Mutating a minibinder against a Sphingomonas RNase H domain

A leucine on a helix near the target's C-terminus marks the site, lying where both helices of a 64-residue minibinder can reach it. The target is an RNase H type-1 domain-containing protein from Sphingomonas. Every structure here, and every verdict on whether a mutation strengthens, weakens or maintains binding, is computed rather than measured.

Target sequence: MKVFFDGGCRPAGMEWAVVIAGRAQFGDDLGPGTSMAAEWLALLAAIRLADAQGIDDPLFLGDAAAVIQQATGKVRCPSACRPYFEALPRPGSSLRIRYLRRTQNLAGIALDARRL

Starting binder: MTEAEEEVADELEALRFLAQIGREAFERLMRASGGNPSEEEVRRFYSAARQIAIYAIPALRRLQ

This is the structural model for those sequences.
């Protein structure tokens, strides 16, 4: 089952969206941060929500290529993102996390539309 | 269910979701503006609708 995630950082703070089975969930009021931190929080939220919903074989999809490479162990995680990496509930190399273009990321579309 | 049928079902689910997102965004705009949105508010809504269309148009062509 596809699990879309997207994070962003606005002046009001970090936020994320997760889309599973045609339904969106959001996080906001996450305090100040960076776009990379928000994308990490989005990934962690996506994993937590997929586990809570009992999704058997989730495919996590996002447009944050750097976070995906860090989480799957293909690139060393920066020290600033280490707490997020350590918060992964299981090794990122065991998770199916794939890149997709922003125009195809339902979570990004939902997050942007919410800002109206 | 075949792989092709699963892809069609996934695309229809995505299109339904995007239609819901677009409707909800319009309803928020009308509620926030009292039914009289500013030019800037209309422009921001149009930008969101454009993102939905960028996804949806190729998806609809694949379903034909």
């Amino acid at each position: 089952m596809k699990v879309f995630f997207d994070g962003g950082c606005r002046p009001a703070g970090m936020e994320w969206a997760v889309v599973i089975a045609g339904r969106a969930q959001f996080g906001d009021d996450l305090g100040p941060g960076t776009s990379m931190a928000a994308e990490w929080l989005a990934l962690l939220a996506a994993i937590r929500l997929a586990d809570a919903q009992g999704i058997d074989d989730p495919l996590f999809l996002g447009d944050a290529a750097a976070v995906i490479q860090q989480a799957t162990g293909k690139v060393r995680c920066p020290s600033a993102c280490r707490p997020y990496f350590e918060a992964l509930p299981r090794p990122g190399s065991s998770l199916r996390i794939r890149y997709l273009r922003r125009t195809q990321n339902l979570a990004g579309i939902a997050l942007d539309a919410r800002r109206l | 269910m075949t792989e092709a049928e699963e892809e069609v079902a996934d695309e229809l689910e995505a299109l339904r979701f995007l239609a819901q997102i677009g409707r909800e965004a319009f309803e928020r705009l009308m509620r926030a503006s009292g039914g009289n949105p500013s030019e800037e508010e209309v422009r921001r809504f149009y930008s969101a609708a454009r993102q939905i269309a960028i996804y949806a148009i190729p998806a609809l062509r694949r379903l034909q």

That leucine is target Leu106. From binder helix 1, Ala14, Phe17 and Leu18 gather around it, while Glu13 rests on the target's Ala21–Gly22 loop and Asp10 forms a salt bridge with target Lys2. Binder helix 2 runs along the target from Thr103 to Leu116. Each candidate is made from, and compared with, the reference, meaning the best design so far. All mutations are in the binder.

1. The mutant with isoleucine in place of Leu18, on helix 1, is predicted to bind less avidly than the reference. Leucine lies against target Leu106 and Ile109. Isoleucine keeps only Ile109, although binder Ile21 now meets target Ala110. Since the two side chains are isomers, the likely issue is shape, as isoleucine branches closer to the backbone. Leu18 stays.

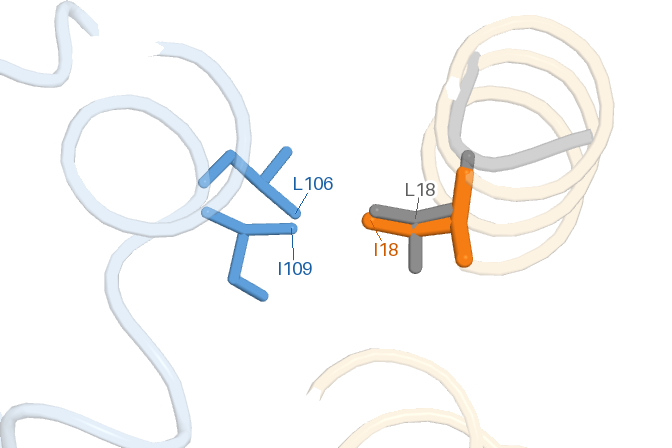
Isoleucine in place of Leu18, with the old side chain gray, the new one orange, and target Leu106 and Ile109 blue. Each close-up shows one of several predicted models, with close polar atoms joined by dashes; the description keeps to bonds found in a majority of the models.

2. With threonine in place of Tyr55, on helix 2, modelled binding is reduced. The tyrosine covers target Gln104, Leu106 and Ile109, whereas threonine only grazes target Thr103. The binder shifts: its Glu7 and Glu13 form salt bridges with target Arg101 and Lys2, but Glu13 leaves the loop and Ala14 leaves target Leu106. The new charge pairs apparently cannot replace the lost packing, and Tyr55 is retained.

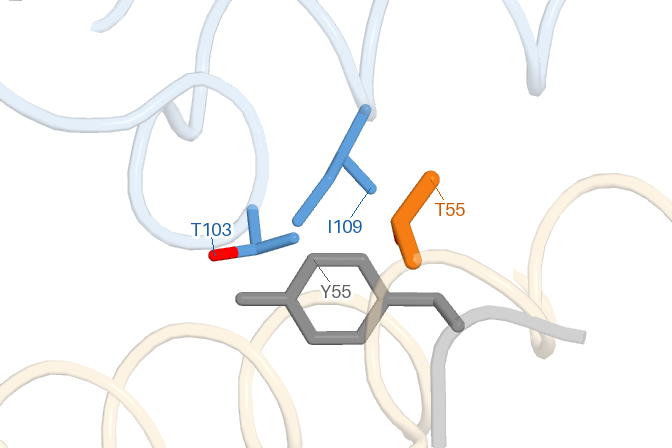
Threonine in place of Tyr55 near target Thr103 and Ile109, with the old binder laid onto the new pose.

3. Flag on lysine in place of Ala49, on helix 2: predicted affinity gain. Neither residue keeps a steady contact with the target, so the contacts offer no explanation. This candidate becomes the reference.

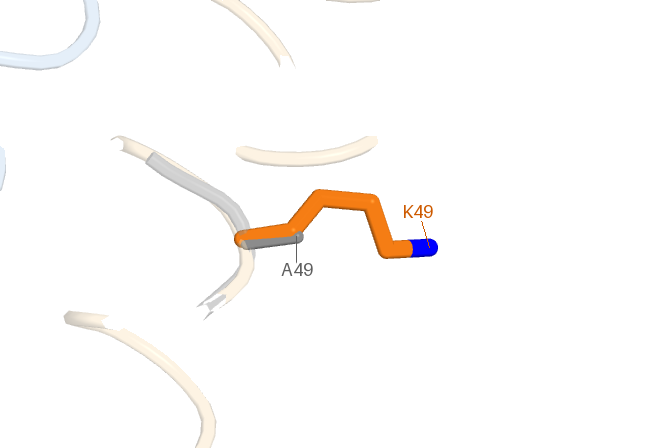
Lysine in place of Ala49, with no target residue near enough to draw.

4. The mutant with asparagine in place of Leu18 is expected to bind far less avidly than the reference. No reliable bound arrangement emerges. A short polar amide is probably a poor partner for target Leu106 and Ile109, which pack with leucine but offer no side-chain hydrogen bonds. The mutation is dropped.

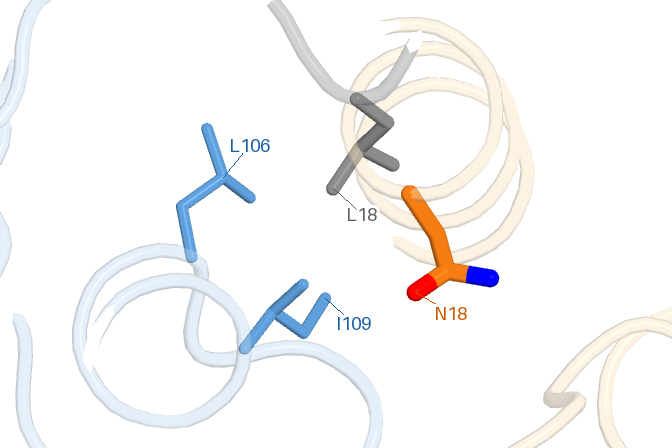
Asparagine in place of Leu18, beside target Leu106 and Ile109.

5. With tyrosine in place of Ala25, on helix 1, and histidine in place of Tyr55, computed binding is sharply reduced. In the reference, Ala25 just brushes target Ala113 and Tyr55 covers the nonpolar patch around target Leu106. The candidate cannot be placed with confidence. Crowding at position 25 or the smaller, more polar ring at 55 could be responsible, and the two effects cannot be separated. Neither mutation is kept.

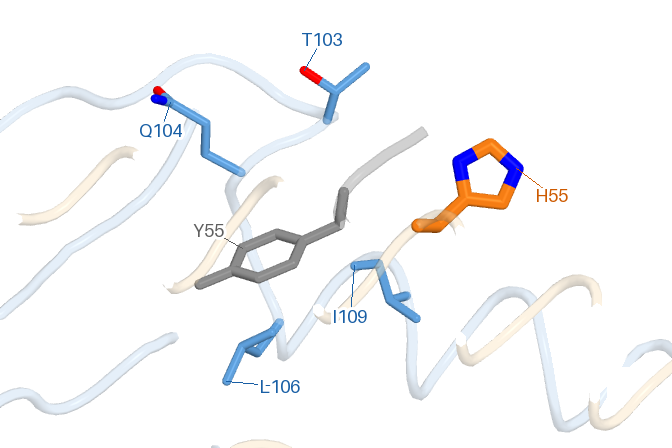
Histidine in place of Tyr55, among target Thr103, Gln104, Leu106 and Ile109.

6. Flag on tyrosine in place of Gln51, on helix 2: large predicted affinity loss. Glutamine lies against target Asp112 and hydrogen-bonds to it. With tyrosine, the binder's position is uncertain. A bulky, rigid ring may not fit where the flexible amide does, and the reference stands.

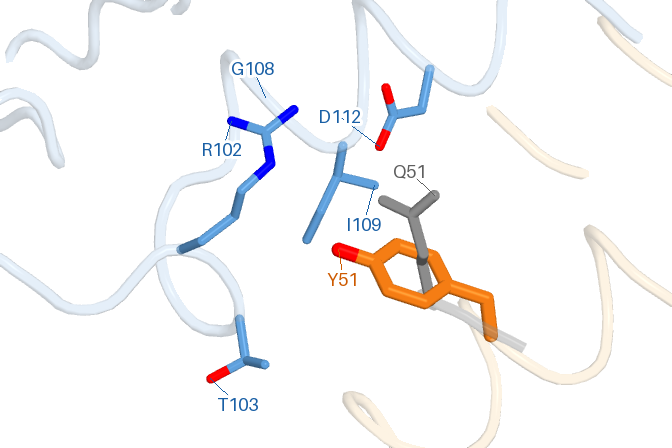
Tyrosine in place of Gln51, with target Arg102, Thr103, Gly108, Ile109 and Asp112.

7. The mutant with methionine in place of Leu18 is predicted to bind much less avidly than the reference. There is no dependable model of its contacts to compare with leucine's packing on target Leu106 and Ile109. Taken with isoleucine and asparagine, this suggests that nonpolar character alone is insufficient and that leucine's particular shape matters. Leu18 stays again.

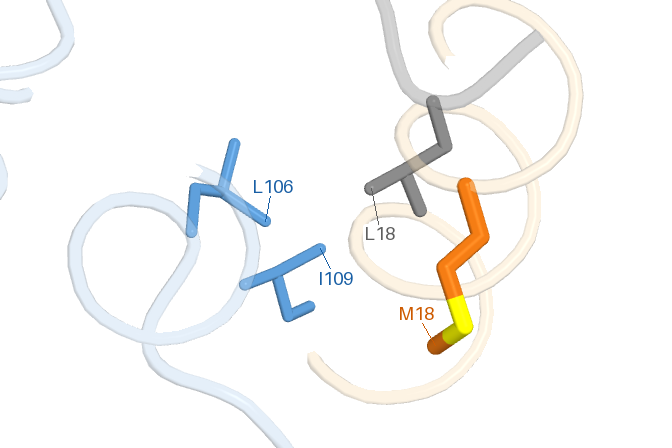
Methionine in place of Leu18, next to target Leu106 and Ile109.

8. With tyrosine in place of Phe17, on helix 1, modelled binding falls steeply. Phenylalanine nests between target Val19, Gly22, Arg23 and Ala24 on one side and the target helix's Leu106 and Ala110 on the other. The candidate finds no convincing seat. Tyrosine adds only a hydroxyl, so the pocket plausibly lacks either room or a polar partner for it. Phe17 is retained.

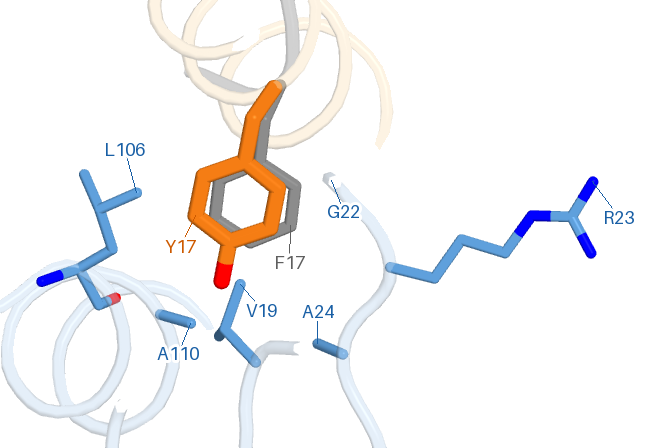
Tyrosine in place of Phe17, laid onto the earlier pose, with target Val19, Gly22, Arg23, Ala24, Leu106 and Ala110.

9. Flag on aspartate in place of Arg62, near the end of helix 2: large expected affinity loss. Arginine only skims target Gln104, yet the mutant has no trustworthy docked position. So light a contact does not explain the size of the loss, though charge reversal or aspartate's low helix propensity might contribute. The reference is unchanged.

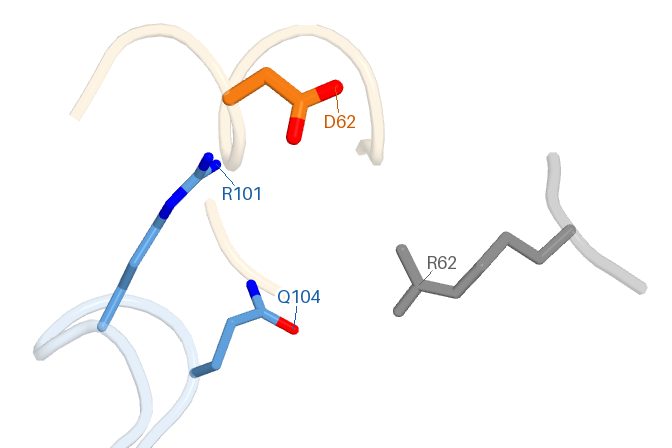
Aspartate in place of Arg62, laid onto the earlier pose, with target Arg101 and Gln104.

10. The mutant with tyrosine in place of Pro58, on helix 2, is predicted to bind more avidly than the reference. Proline has no lasting target contact, while tyrosine leans on target Gln104. Binder Arg62 now hydrogen-bonds to that same glutamine, Gln51 moves its packing from target Asp112 to Ile109, and Asp10 loses its salt bridge to target Lys2. The gain may come from the added ring, from removing a helix-distorting proline, or from both. Tyr58 joins Lys49 in the reference.

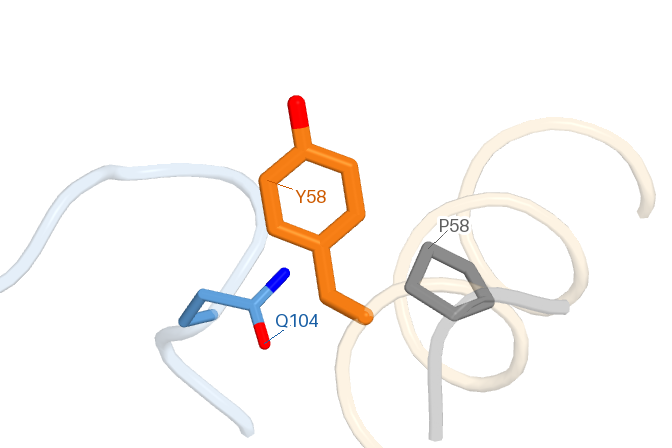
Tyrosine in place of Pro58, beside target Gln104.

11. With tyrosine in place of Phe45 and threonine in place of Ala48, both on helix 2, computed binding is enhanced. Either ring at position 45 merely grazes target Leu116. At 48, alanine's faint contacts with target Ala113 and Leu116 give way to firmer threonine packing on Ala113. Binder Phe17 also regains its contact with target Leu106. Threonine may fill a small gap, but neither mutation is tested alone. Both are carried forward.

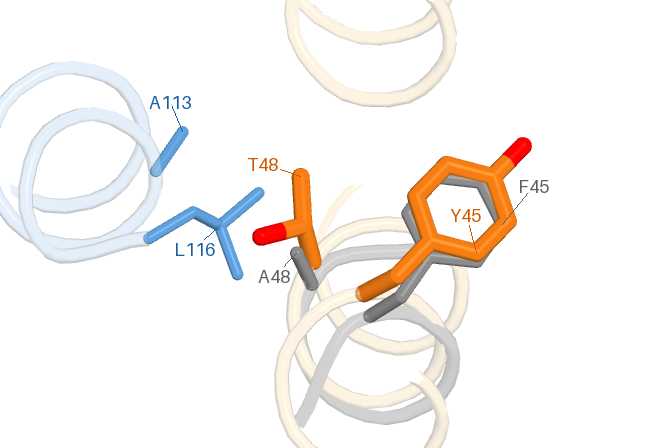
Tyrosine in place of Phe45 and threonine in place of Ala48, with target Ala113 and Leu116.

12. Flag on alanine in place of Glu13, on helix 1: predicted affinity loss. Glutamate lies along target Ala21 and Gly22. Alanine scarcely reaches Gly22, and binder Phe17 loses target Leu106. A methyl group seems too short to cover this loop, and the mutation is dropped.

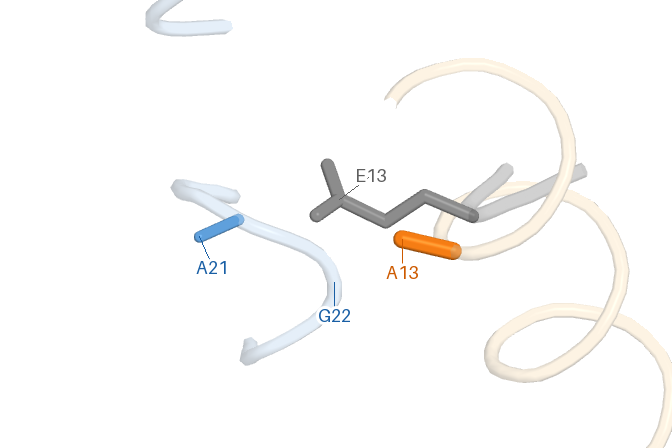
Alanine in place of Glu13, by target Ala21 and Gly22.

13. The mutant with tyrosine in place of Glu13 is expected to bind far less avidly than the reference. Tyrosine keeps target Ala21 but gives up Gly22. Binder Glu11 gains a salt bridge with target Lys2, while binder Arg62 comes close to that same positive charge. Poorer loop coverage and charge repulsion may both contribute. Glu13 stays.

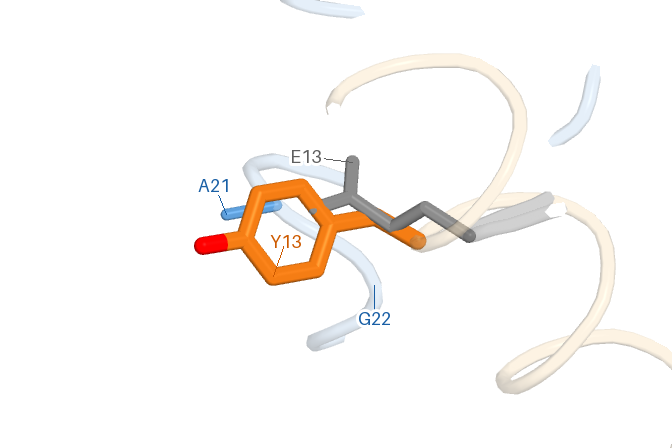
Tyrosine in place of Glu13, by target Ala21 and Gly22.

14. With serine in place of Ala25, modelled binding is essentially unaltered. Alanine in this reference lightly touches target Leu116, and serine brushes both Ala113 and Leu116. This edge position appears to tolerate a small polar group without benefiting from it. The reference keeps alanine.

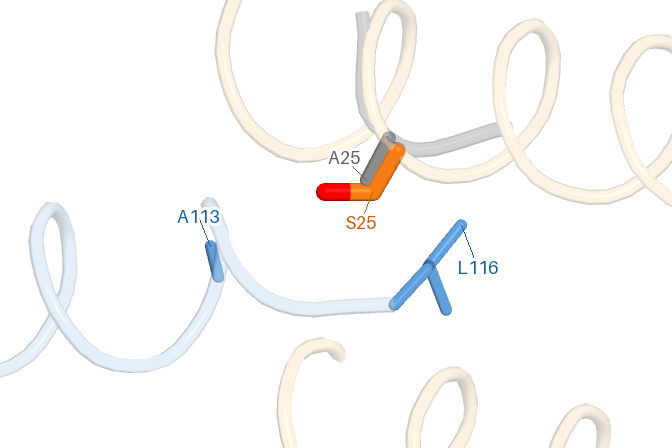
Serine in place of Ala25, near target Ala113 and Leu116.

15. Flag on asparagine in place of Glu13 and arginine in place of Gln51: computed affinity loss. Arginine keeps glutamine's packing on target Ile109, adds packing and a salt bridge with target Asp112, and hydrogen-bonds to the target backbone at Arg102 and Gly108. It also approaches Arg102's positive charge. Asparagine loses target Ala21 and hardly meets Gly22. Elsewhere, binder Thr48 gains target Leu116 and Phe17 loses target Arg23. Repulsion or the uncovered loop may outweigh the added bonds, and neither mutation can be singled out. Both are dropped.

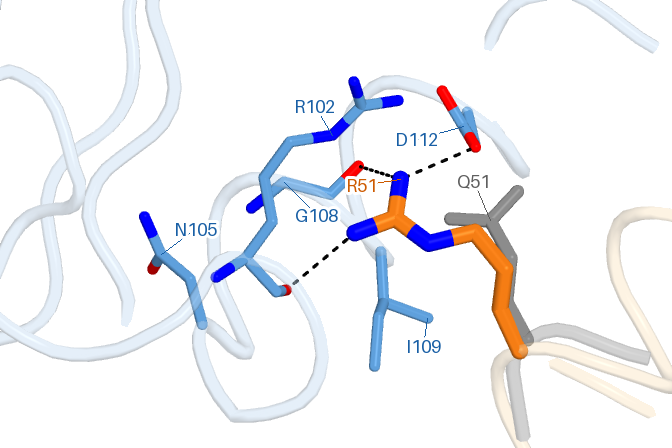
Arginine in place of Gln51, with target Arg102, Asn105, Gly108, Ile109 and Asp112.

16. The mutant with valine in place of Glu13 and valine in place of Glu41, the latter on helix 2, is predicted to bind about as well as the reference. Val13 holds target Ala21 but not Gly22. Val41 settles against target Leu116, which glutamate only grazes, and binder Arg44 gains a hydrogen bond to the backbone of target Arg115. A loss at the loop could be offset by a gain at the target's terminus, or both mutations could be neutral. Neither is adopted.

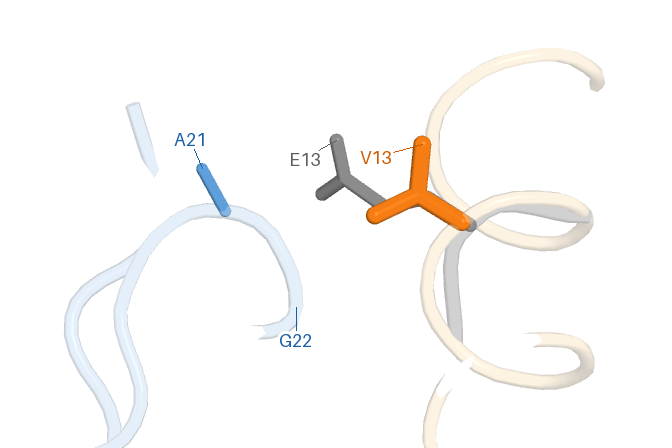
Valine in place of Glu13, by target Ala21 and Gly22.

The best design overall is candidate 11, with tyrosine in place of Phe45, threonine in place of Ala48, lysine in place of Ala49 and tyrosine in place of Pro58. It is predicted to bind far better than the starting binder, and its interface is modelled with confidence.

Final binder: MTEAEEEVADELEALRFLAQIGREAFERLMRASGGNPSEEEVRRYYSTKRQIAIYAIYALRRLQ

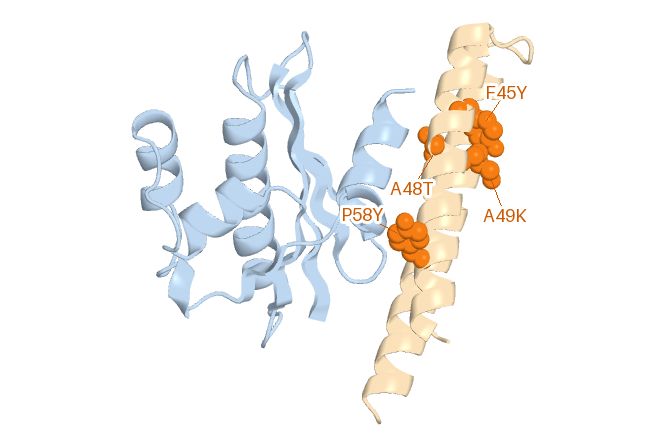
The final complex, with the target pale blue, the binder pale orange, and side chains that differ from the start as orange spheres.

For this target, the predictions favor a closely fitted nonpolar core over target Leu106 and Ile109. The binder supplies it with phenylalanine at 17, leucine at 18 and tyrosine at 55. Around that core they favor glutamate at 13 along the target's Ala21–Gly22 loop, glutamine at 51 against target Ile109, and tyrosine at 58 with arginine at 62 on target Gln104. Thr48, against target Ala113, and Tyr45 are favored as a pair, and Lys49 helps without any steady contact. The final model also shows binder Asp10 paired with target Lys2 again and Arg28 hydrogen-bonded to the backbone of target Ala113, though no candidate tests either position.

The predictions disfavor even conservative core mutations, such as a hydroxyl on Phe17 or isoleucine or methionine at 18. They also count against asparagine at 18, threonine at 55, alanine or tyrosine at 13, tyrosine at 51 and aspartate at 62. New salt bridges appear in several candidates with weaker predicted binding, so preserving the fit of the core looks more useful than adding charge pairs.